Substitutions in a minibinder against Desulfonauticus TsaE

The target is the tRNA threonylcarbamoyladenosine biosynthesis protein TsaE from Desulfonauticus, and the starting design is an 88-residue minibinder. All structures and changes in binding here come from computation, not experiment.

Target sequence: MKINNLNLNKTQKLAHLLGNIFSLTNKWPIILLEGTLGAGKTTFVRFFVENFPQGELAEVGSPSFNILNLYPTIPEIAHLDLYRLSSLGWDDFLEEIIFDPFKIKLIEWSNFLPKSIQLEDYLKISIQIEKNLRTFSFTAKGSGRKILSQLNV

Starting design: GEKFNYPVEFEFENVDEEDRAGAEEHVRDFLDENAAYLNRKRAFMVSGPVELQGRYYGFTVRKDAKSRVKARPLRVSRADYEFLEALQ

Modelled complex:
């Protein structure tokens, strides 16, 4: 699935729609976010997170040295940014977070996940810059396919 | 300000022995600078990079659910140093 010509307002509506769909279930695919620097990955996370109870308490976009951000939403949201790990290697601690069934997970720069990690349930969102607009491309596996069908309007 | 409250386990990766004390000092300063966050939360963070005696190092720091803290100083290339420095 592909959505073209998103401005900021349309990106927010898309993130809120996805958040609403997640709020109606208790089995969540891992959201994998891909795109270049400045593509809008963290902005999408902020819009997604704000849609949940206690989302106003989340400091999305806090200091860039945080690989892992845990937001006090209900359910709790784990937001990982793997960009720096390409230079520093992997820590199995992050696997405990990634595979925790009681958290919603978003992973920026998911192309840096080690090949040994095989995800069964994901929704992959690739964001491409086209001047001041964005194109969102979606692929999915496992439970992510059901979520993706609900986004297709 | 607030001091970091937990013991730290160091796991050195290709850190020259003469640089280990400086690497530890950097990590302890980083932990104290971020103590308000780290005393209260699970975390996985990057600190540095630093140059010690012409060698380049990066750092990961984590605090788990049981408040066990591990810091991993590691030797990095000049290119990795420049990449990490640019992100600060």
């Amino acid at each position: 699935m592909k959505i073209n010509n998103l401005n900021l307002n349309k990106t927010q509506k898309l993130a809120h729609l996805l958040g609403n769909i997640f709020s109606l279930t208790n089995k969540w695919p891992i959201i994998l976010l891909e795109g270049t620097l400045g593509a809008g990955k963290t902005t999408f996370v902020r819009f997604f997170v704000e849609n949940f109870p206690q989302g106003e308490l989340a400091e999305v976009g806090s200091p860039s040295f945080n690989i892992l951000n845990l937001y006090p939403t209900i359910p709790e949201i784990a937001h990982l940014d793997l960009y720096r790990l390409s230079s520093l290697g992997w820590d199995d601690f992050l696997e405990e977070i990634i595979f925790d069934p009681f958290k919603i997970k978003l992973i920026e720069w998911s192309n840096f996940l080690p090949k040994s990690i095989q995800l069964e349930d994901y929704l992959k969102i690739s964001i491409q810059i086209e001047k001041n607009l964005r194109t969102f491309s979606f692929t999915a596996k496992g439970s992510g396919r059901k979520i993706l069908s609900q986004l297709n309007v | 300000g607030e001091k970091f409250n937990y013991p730290v386990e160091f796991e050195f990766e290709n850190v020259d022995e003469e640089d280990r004390a400086g690497a530890e000092e950097h990590v302890r300063d980083f932990l104290d600078e971020n103590a308000a966050y780290l005393n209260r939360k699970r975390a996985f963070m990057v600190s540095g990079p630093v140059e010690l005696q012409g060698r380049y190092y990066g750092f990961t720091v984590r605090k788990d659910a049981k408040s066990r803290v591990k810091a991993r100083p590691l030797r990095v290339s000049r290119a990795d140093y420049e990449f990490l420095e640019a992100l600060q």

The binder's second strand pairs with the target's backbone, F44 with target I67 and L68, and V46 with target F65. Binder F44 also sits against target L85, D91, F93 and L94, while F30 and N34 in the binder's first helix cover target F65. Binder R62 forms a salt bridge with target D91, and binder R72 hydrogen bonds to the backbone of target L88. The binder's second helix and tail lie along target Y83, R84, S87 and L88. Each design adds binder substitutions to the template, the best design so far, and is compared with it.

Given F44W+D80E+F83Y, the design is expected to fall far short of the template in binding. It has no reliable placement on the target. Tryptophan may be too large for the hydrophobic patch under binder F44, or the longer glutamate may miss the hydrogen bond from binder D80 to target S87.

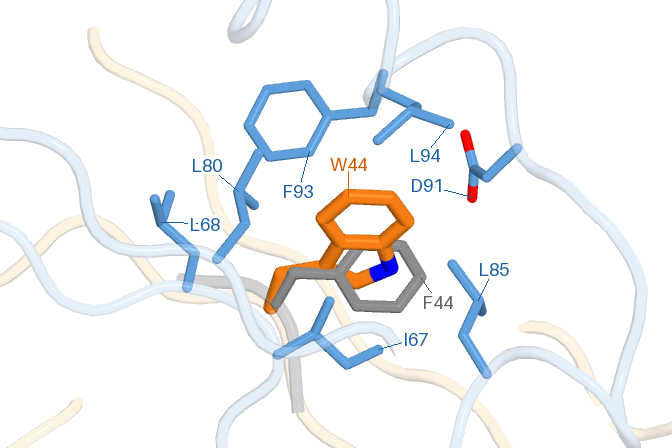
Binder F44W, old side chain gray and new orange, with target residues including I67, L85, F93 and L94 in blue. Only one of the repeated predictions is pictured each time, with dashes for its possible hydrogen bonds; the text counts only contacts that most of the models share.

The R42K+R72L+L87G substitutions sharply reduce predicted affinity, and the model cannot settle on a binding position. Lysine keeps the positive charge of binder R42 near target K103. Leucine cannot supply the side-chain hydrogen bond of binder R72, and glycine removes the side chain that rests on target Y83 and R84. Any of them could be responsible.

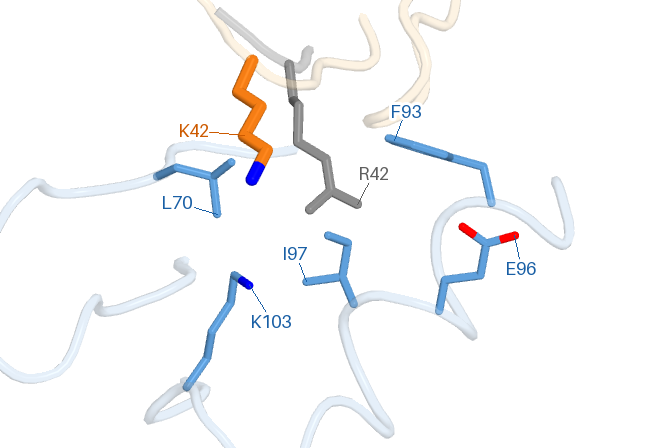
Binder R42K near target L70, F93 and K103, with the variant laid onto the template's pose.

If F59L+R72H+L87Q is made, the binder is predicted to bind worse. Binder Q87 preserves the leucine's contacts with target Y83 and R84. The shorter H72, however, loses the hydrogen bond to target L88, and binder L59 gives up a faint contact with the same residue. Binder F44 also leaves target L85, so this side of the interface seems to loosen.

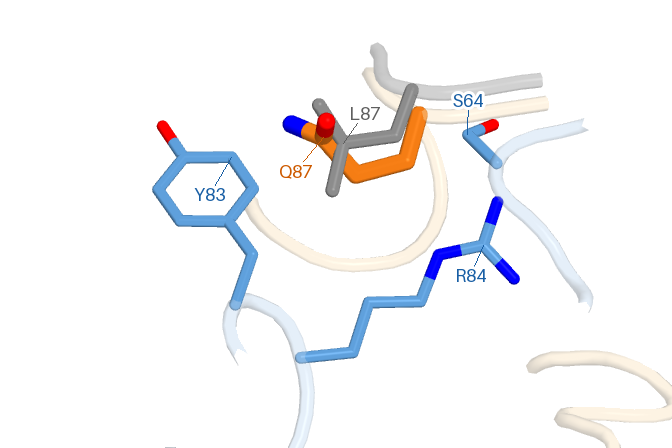
Binder L87Q beside target S64, Y83 and R84.

Applied to the template, R72F+D80E+F83L is predicted to be highly detrimental to binding. With no trustworthy complex, the new contacts are unknown. Phenylalanine cannot donate a side-chain hydrogen bond to target L88, and the other substitutions alter the helix face that meets target Y83 and S87.

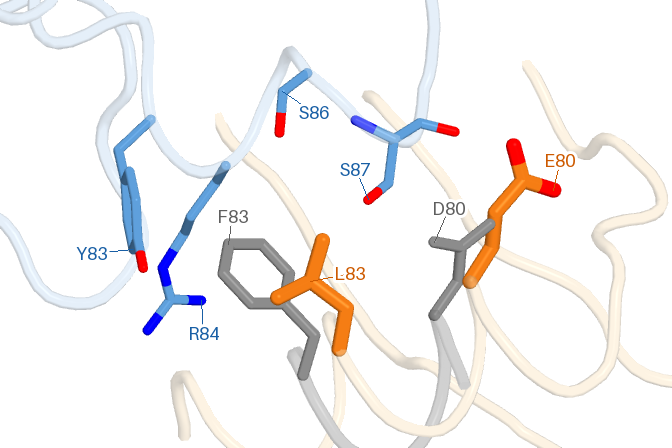
Binder F83L and D80E with target Y83, R84, S86 and S87.

For F44N+D64N+Q88S, the computed verdict on binding is much worse. The binder's position is again uncertain. Binder D64 rests on target F93 and binder Q88 only grazes target R84, so the likeliest cost is putting a small polar asparagine where F44 covers hydrophobic surface.

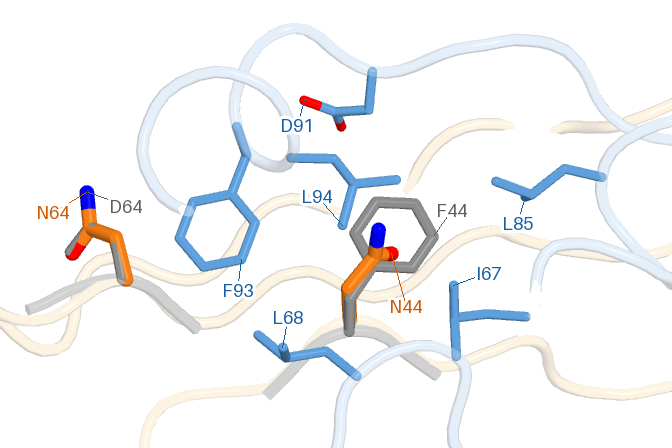
Binder F44N and D64N near target I67, F93 and L94, with the variant laid onto the template's pose.

Carrying F83H+E85Q+Q88H, the modelled complex appears about as stable as the template's. Binder H83 trades the phenylalanine's packing on target Y83 for light contact with target Y83, S86 and S87. Neither Q85 nor H88 of the binder engages the target consistently. The template stays as it is.

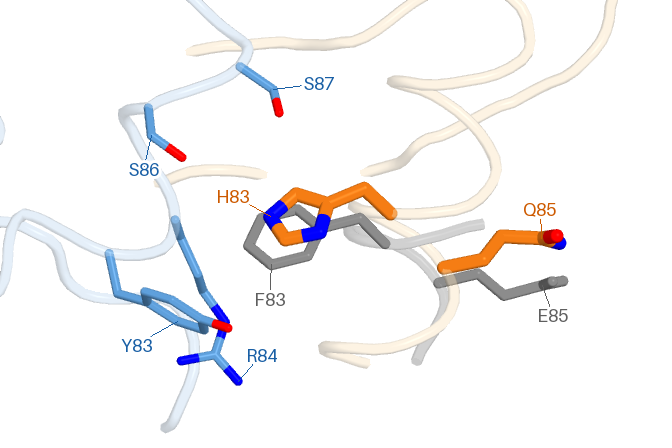
Binder F83H and E85Q with target Y83, R84, S86 and S87.

Given V46A+D64E+L87E, the design is expected to bind less well than the template. Binder A46 keeps the backbone pairing with target F65 but no longer reaches target L88. Binder E64 still rests on target F93, while E87 only brushes target Y83 and R84. The lost packing probably outweighs a new salt bridge from binder K41 to target E59.

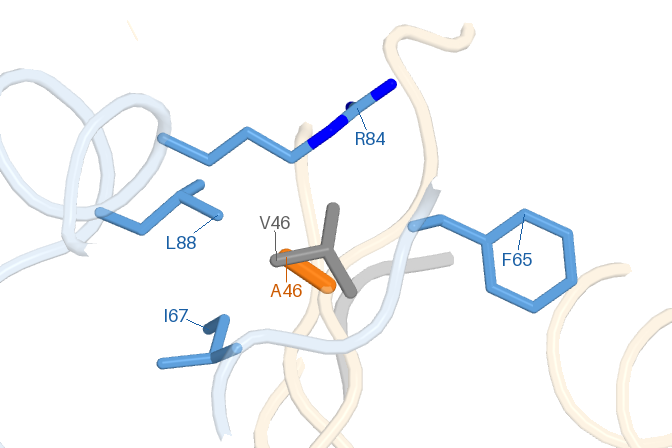
Binder V46A among target F65, I67, R84 and L88.

The F30W+Y37A+V46P substitutions greatly lower predicted affinity. Proline has no backbone NH to donate, and binder P46 touches target F65 without pairing with it. The binder shifts, and its F44 loses the backbone bond to target I67. Binder W30 hardly meets target F65, and A37 drops the tyrosine's faint contacts. Broken strand pairing is a plausible cause.

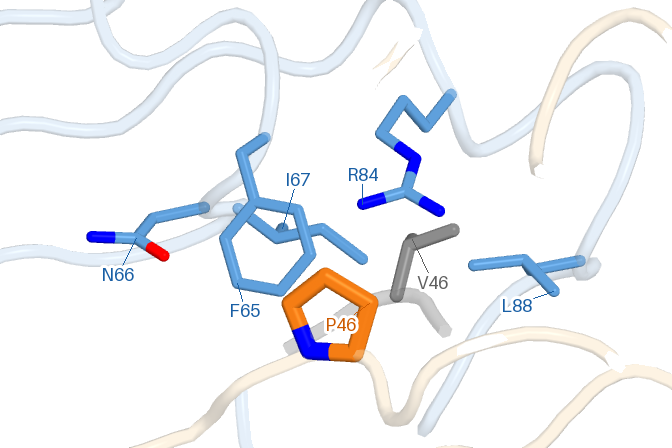
Binder V46P with target F65, N66, I67, R84 and L88.

If A43E+S47G+F83H is made, the binder is predicted to bind far better. Binder G47, where the serine had no lasting contact, pairs with the backbone of target F65. Binder E43 settles on target L70 in place of R42, and binder F44 leaves target I67, which suggests that the strand slides by one residue. Flexible glycine may ease that move. Binder H83 packs on target Y83 and hydrogen bonds to target S87, and binder Y37 now engages target E59, S62 and P63. F83H brought no gain in its earlier combination, so it is unlikely to explain this alone. This design becomes the template.

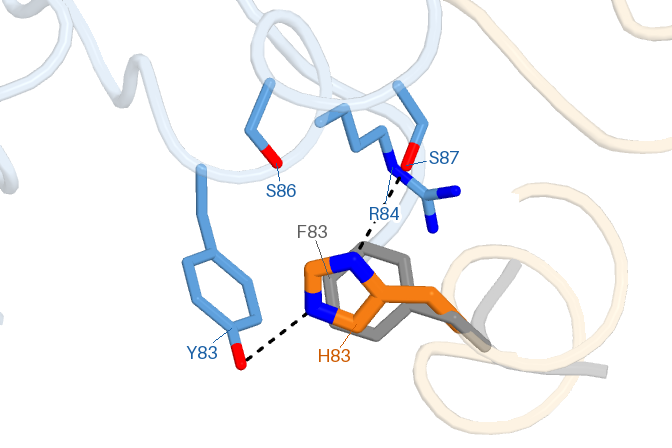
Binder F83H against target Y83, R84, S86 and S87.

Applied to the new template, P49A+E85Q+Q88H is predicted to benefit binding. Where the glutamine only skimmed target S64 and R84, binder H88 hydrogen bonds to target D81 and packs on target Y83 and W109, an acidic and aromatic site that suits a polar ring. It made no such contacts on the starting design, so it probably depends on the surrounding substitutions. Binder A49 and Q85 stay clear of the target. Binder E43 gains a salt bridge to target K103, binder K41 exchanges target E59 for N69, and binder L87 leaves target Y83 and R84. All three substitutions carry forward into the template.

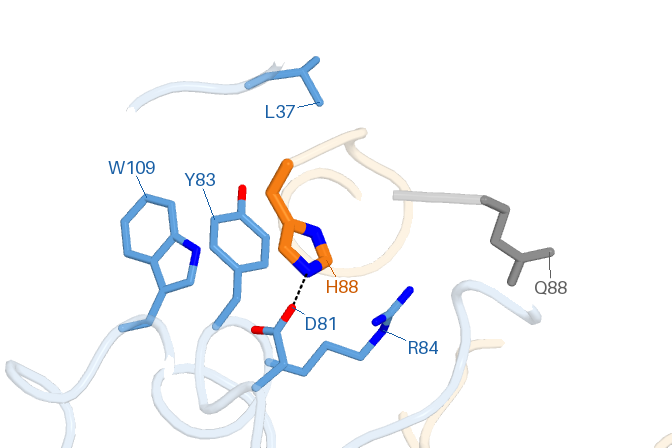
Binder Q88H with target D81, Y83, R84 and W109, the old binder laid onto the new pose.

For F59I+D80G+H88F, the computed verdict on binding is worse. Binder F88 cannot hydrogen bond to target D81 and also leaves target Y83 and W109, so an aromatic ring alone seems insufficient. Binder G80 loses the bond to target S87, and binder H83 loses hydrogen bonding to target Y83. Binder I59 remains marginal at target L88.

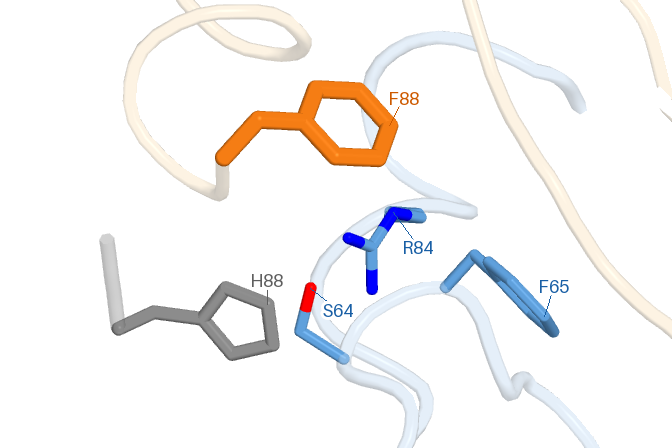
Binder H88F near target S64, F65 and R84, the old binder laid onto the new pose.

Carrying E43R+L74I+L87V, the predicted complex appears roughly as stable as the template's. Binder R43 stays on target L70, adds target I97, and swaps the salt bridge with target K103 for one with target E96. Having both partners nearby may let either charge work. Binder I74 eases off target L88 while binder V87 packs on target L37. The template is retained.

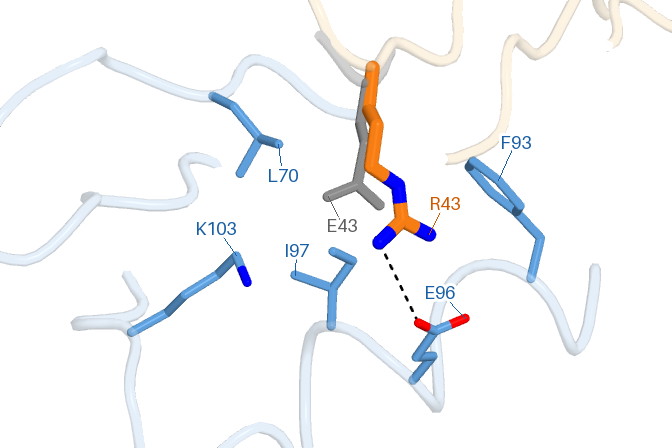
Binder E43R among target L70, E96, I97 and K103.

Given Y37V+K41D+L74R, the design is expected to trail the template in binding. Binder Y37 spans target E59, P63, F65 and N66 and hydrogen bonds to target N66 and N69, a reach that the small, nonpolar valine cannot match. Binder D41 also lets go of target N69. Binder R74 takes over the bond to target L88 as binder R72 turns to target D91, apparently without making up the loss.

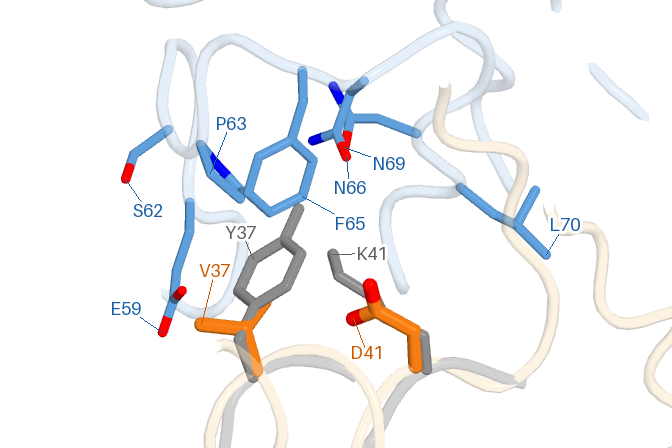
Binder Y37V and K41D with target E59, P63, F65, N66 and N69.

The R62S+D64L+H83L substitutions reduce predicted affinity. Binder S62 loses the salt bridge to target D91. Binder L83 still packs on target Y83 but lacks the histidine's hydrogen bonds to target Y83 and S86, and binder H88 leaves its site. Wider packing by binder L64 on target F93, E96 and I97, and the return of binder L87 to target Y83 and R84, do not seem to compensate.

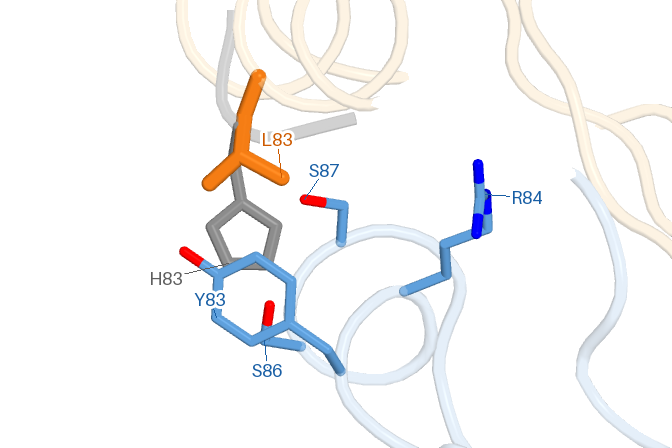
Binder H83L beside target Y83, R84, S86 and S87.

If K41H+V46A+L74F is made, the binder is predicted to bind less tightly. Binder A46 and F74 keep their predecessors' partners, target F65 and L88 respectively. Binder H41 loses the hydrogen bond to target N69, and binder R72 loses its bond to target L88, perhaps displaced by the nearby ring. These losses may account for the result.

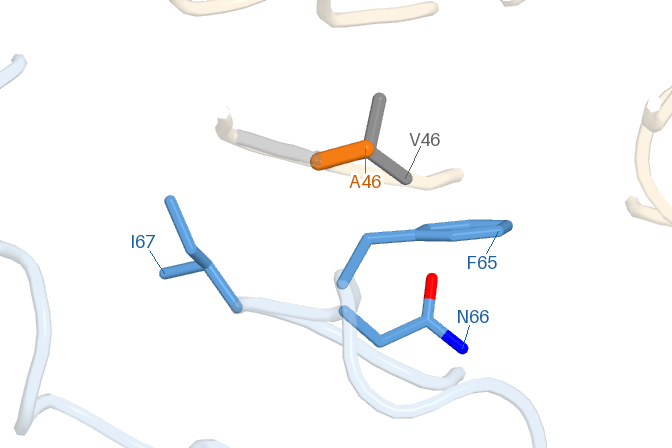
Binder V46A with target F65, N66 and I67.

The best design overall carries A43E+S47G+P49A+F83H+E85Q+Q88H. It is predicted, with a confidently modelled interface, to bind far better than the starting design.

Final design: GEKFNYPVEFEFENVDEEDRAGAEEHVRDFLDENAAYLNRKREFMVGGAVELQGRYYGFTVRKDAKSRVKARPLRVSRADYEHLQALH

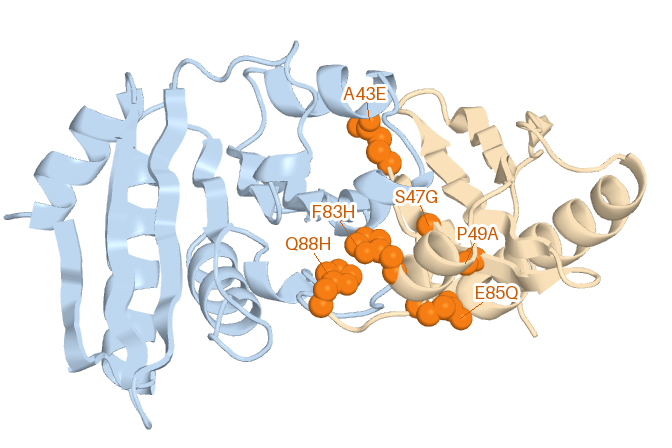
The final complex, target pale blue and binder pale orange, with side chains that differ from the start as orange spheres.

The predictions favor a binder strand paired with target F65, I67 and L68, here through binder G47 and M45, with the methionine also covering target F93 and L94. They favor tyrosine at binder position 37 and lysine at 41 for the surface around target N66 and N69, and a long side chain of either charge at 43. Binder R62 serves target D91, while R72 and L74 hold target L88. At the binder's far end, the favored residues are aspartate at 80 for target S87 and polar rings at 83 and 88, which combine packing on target Y83 with hydrogen bonds to target S86 and D81 respectively. Since substitutions come in groups, individual effects remain inferences, but the predictions disfavor proline in the pairing strand, smaller residues at binder positions 37 and 46, replacing binder R72, and trading the hydrogen-bonding histidines for purely hydrophobic side chains.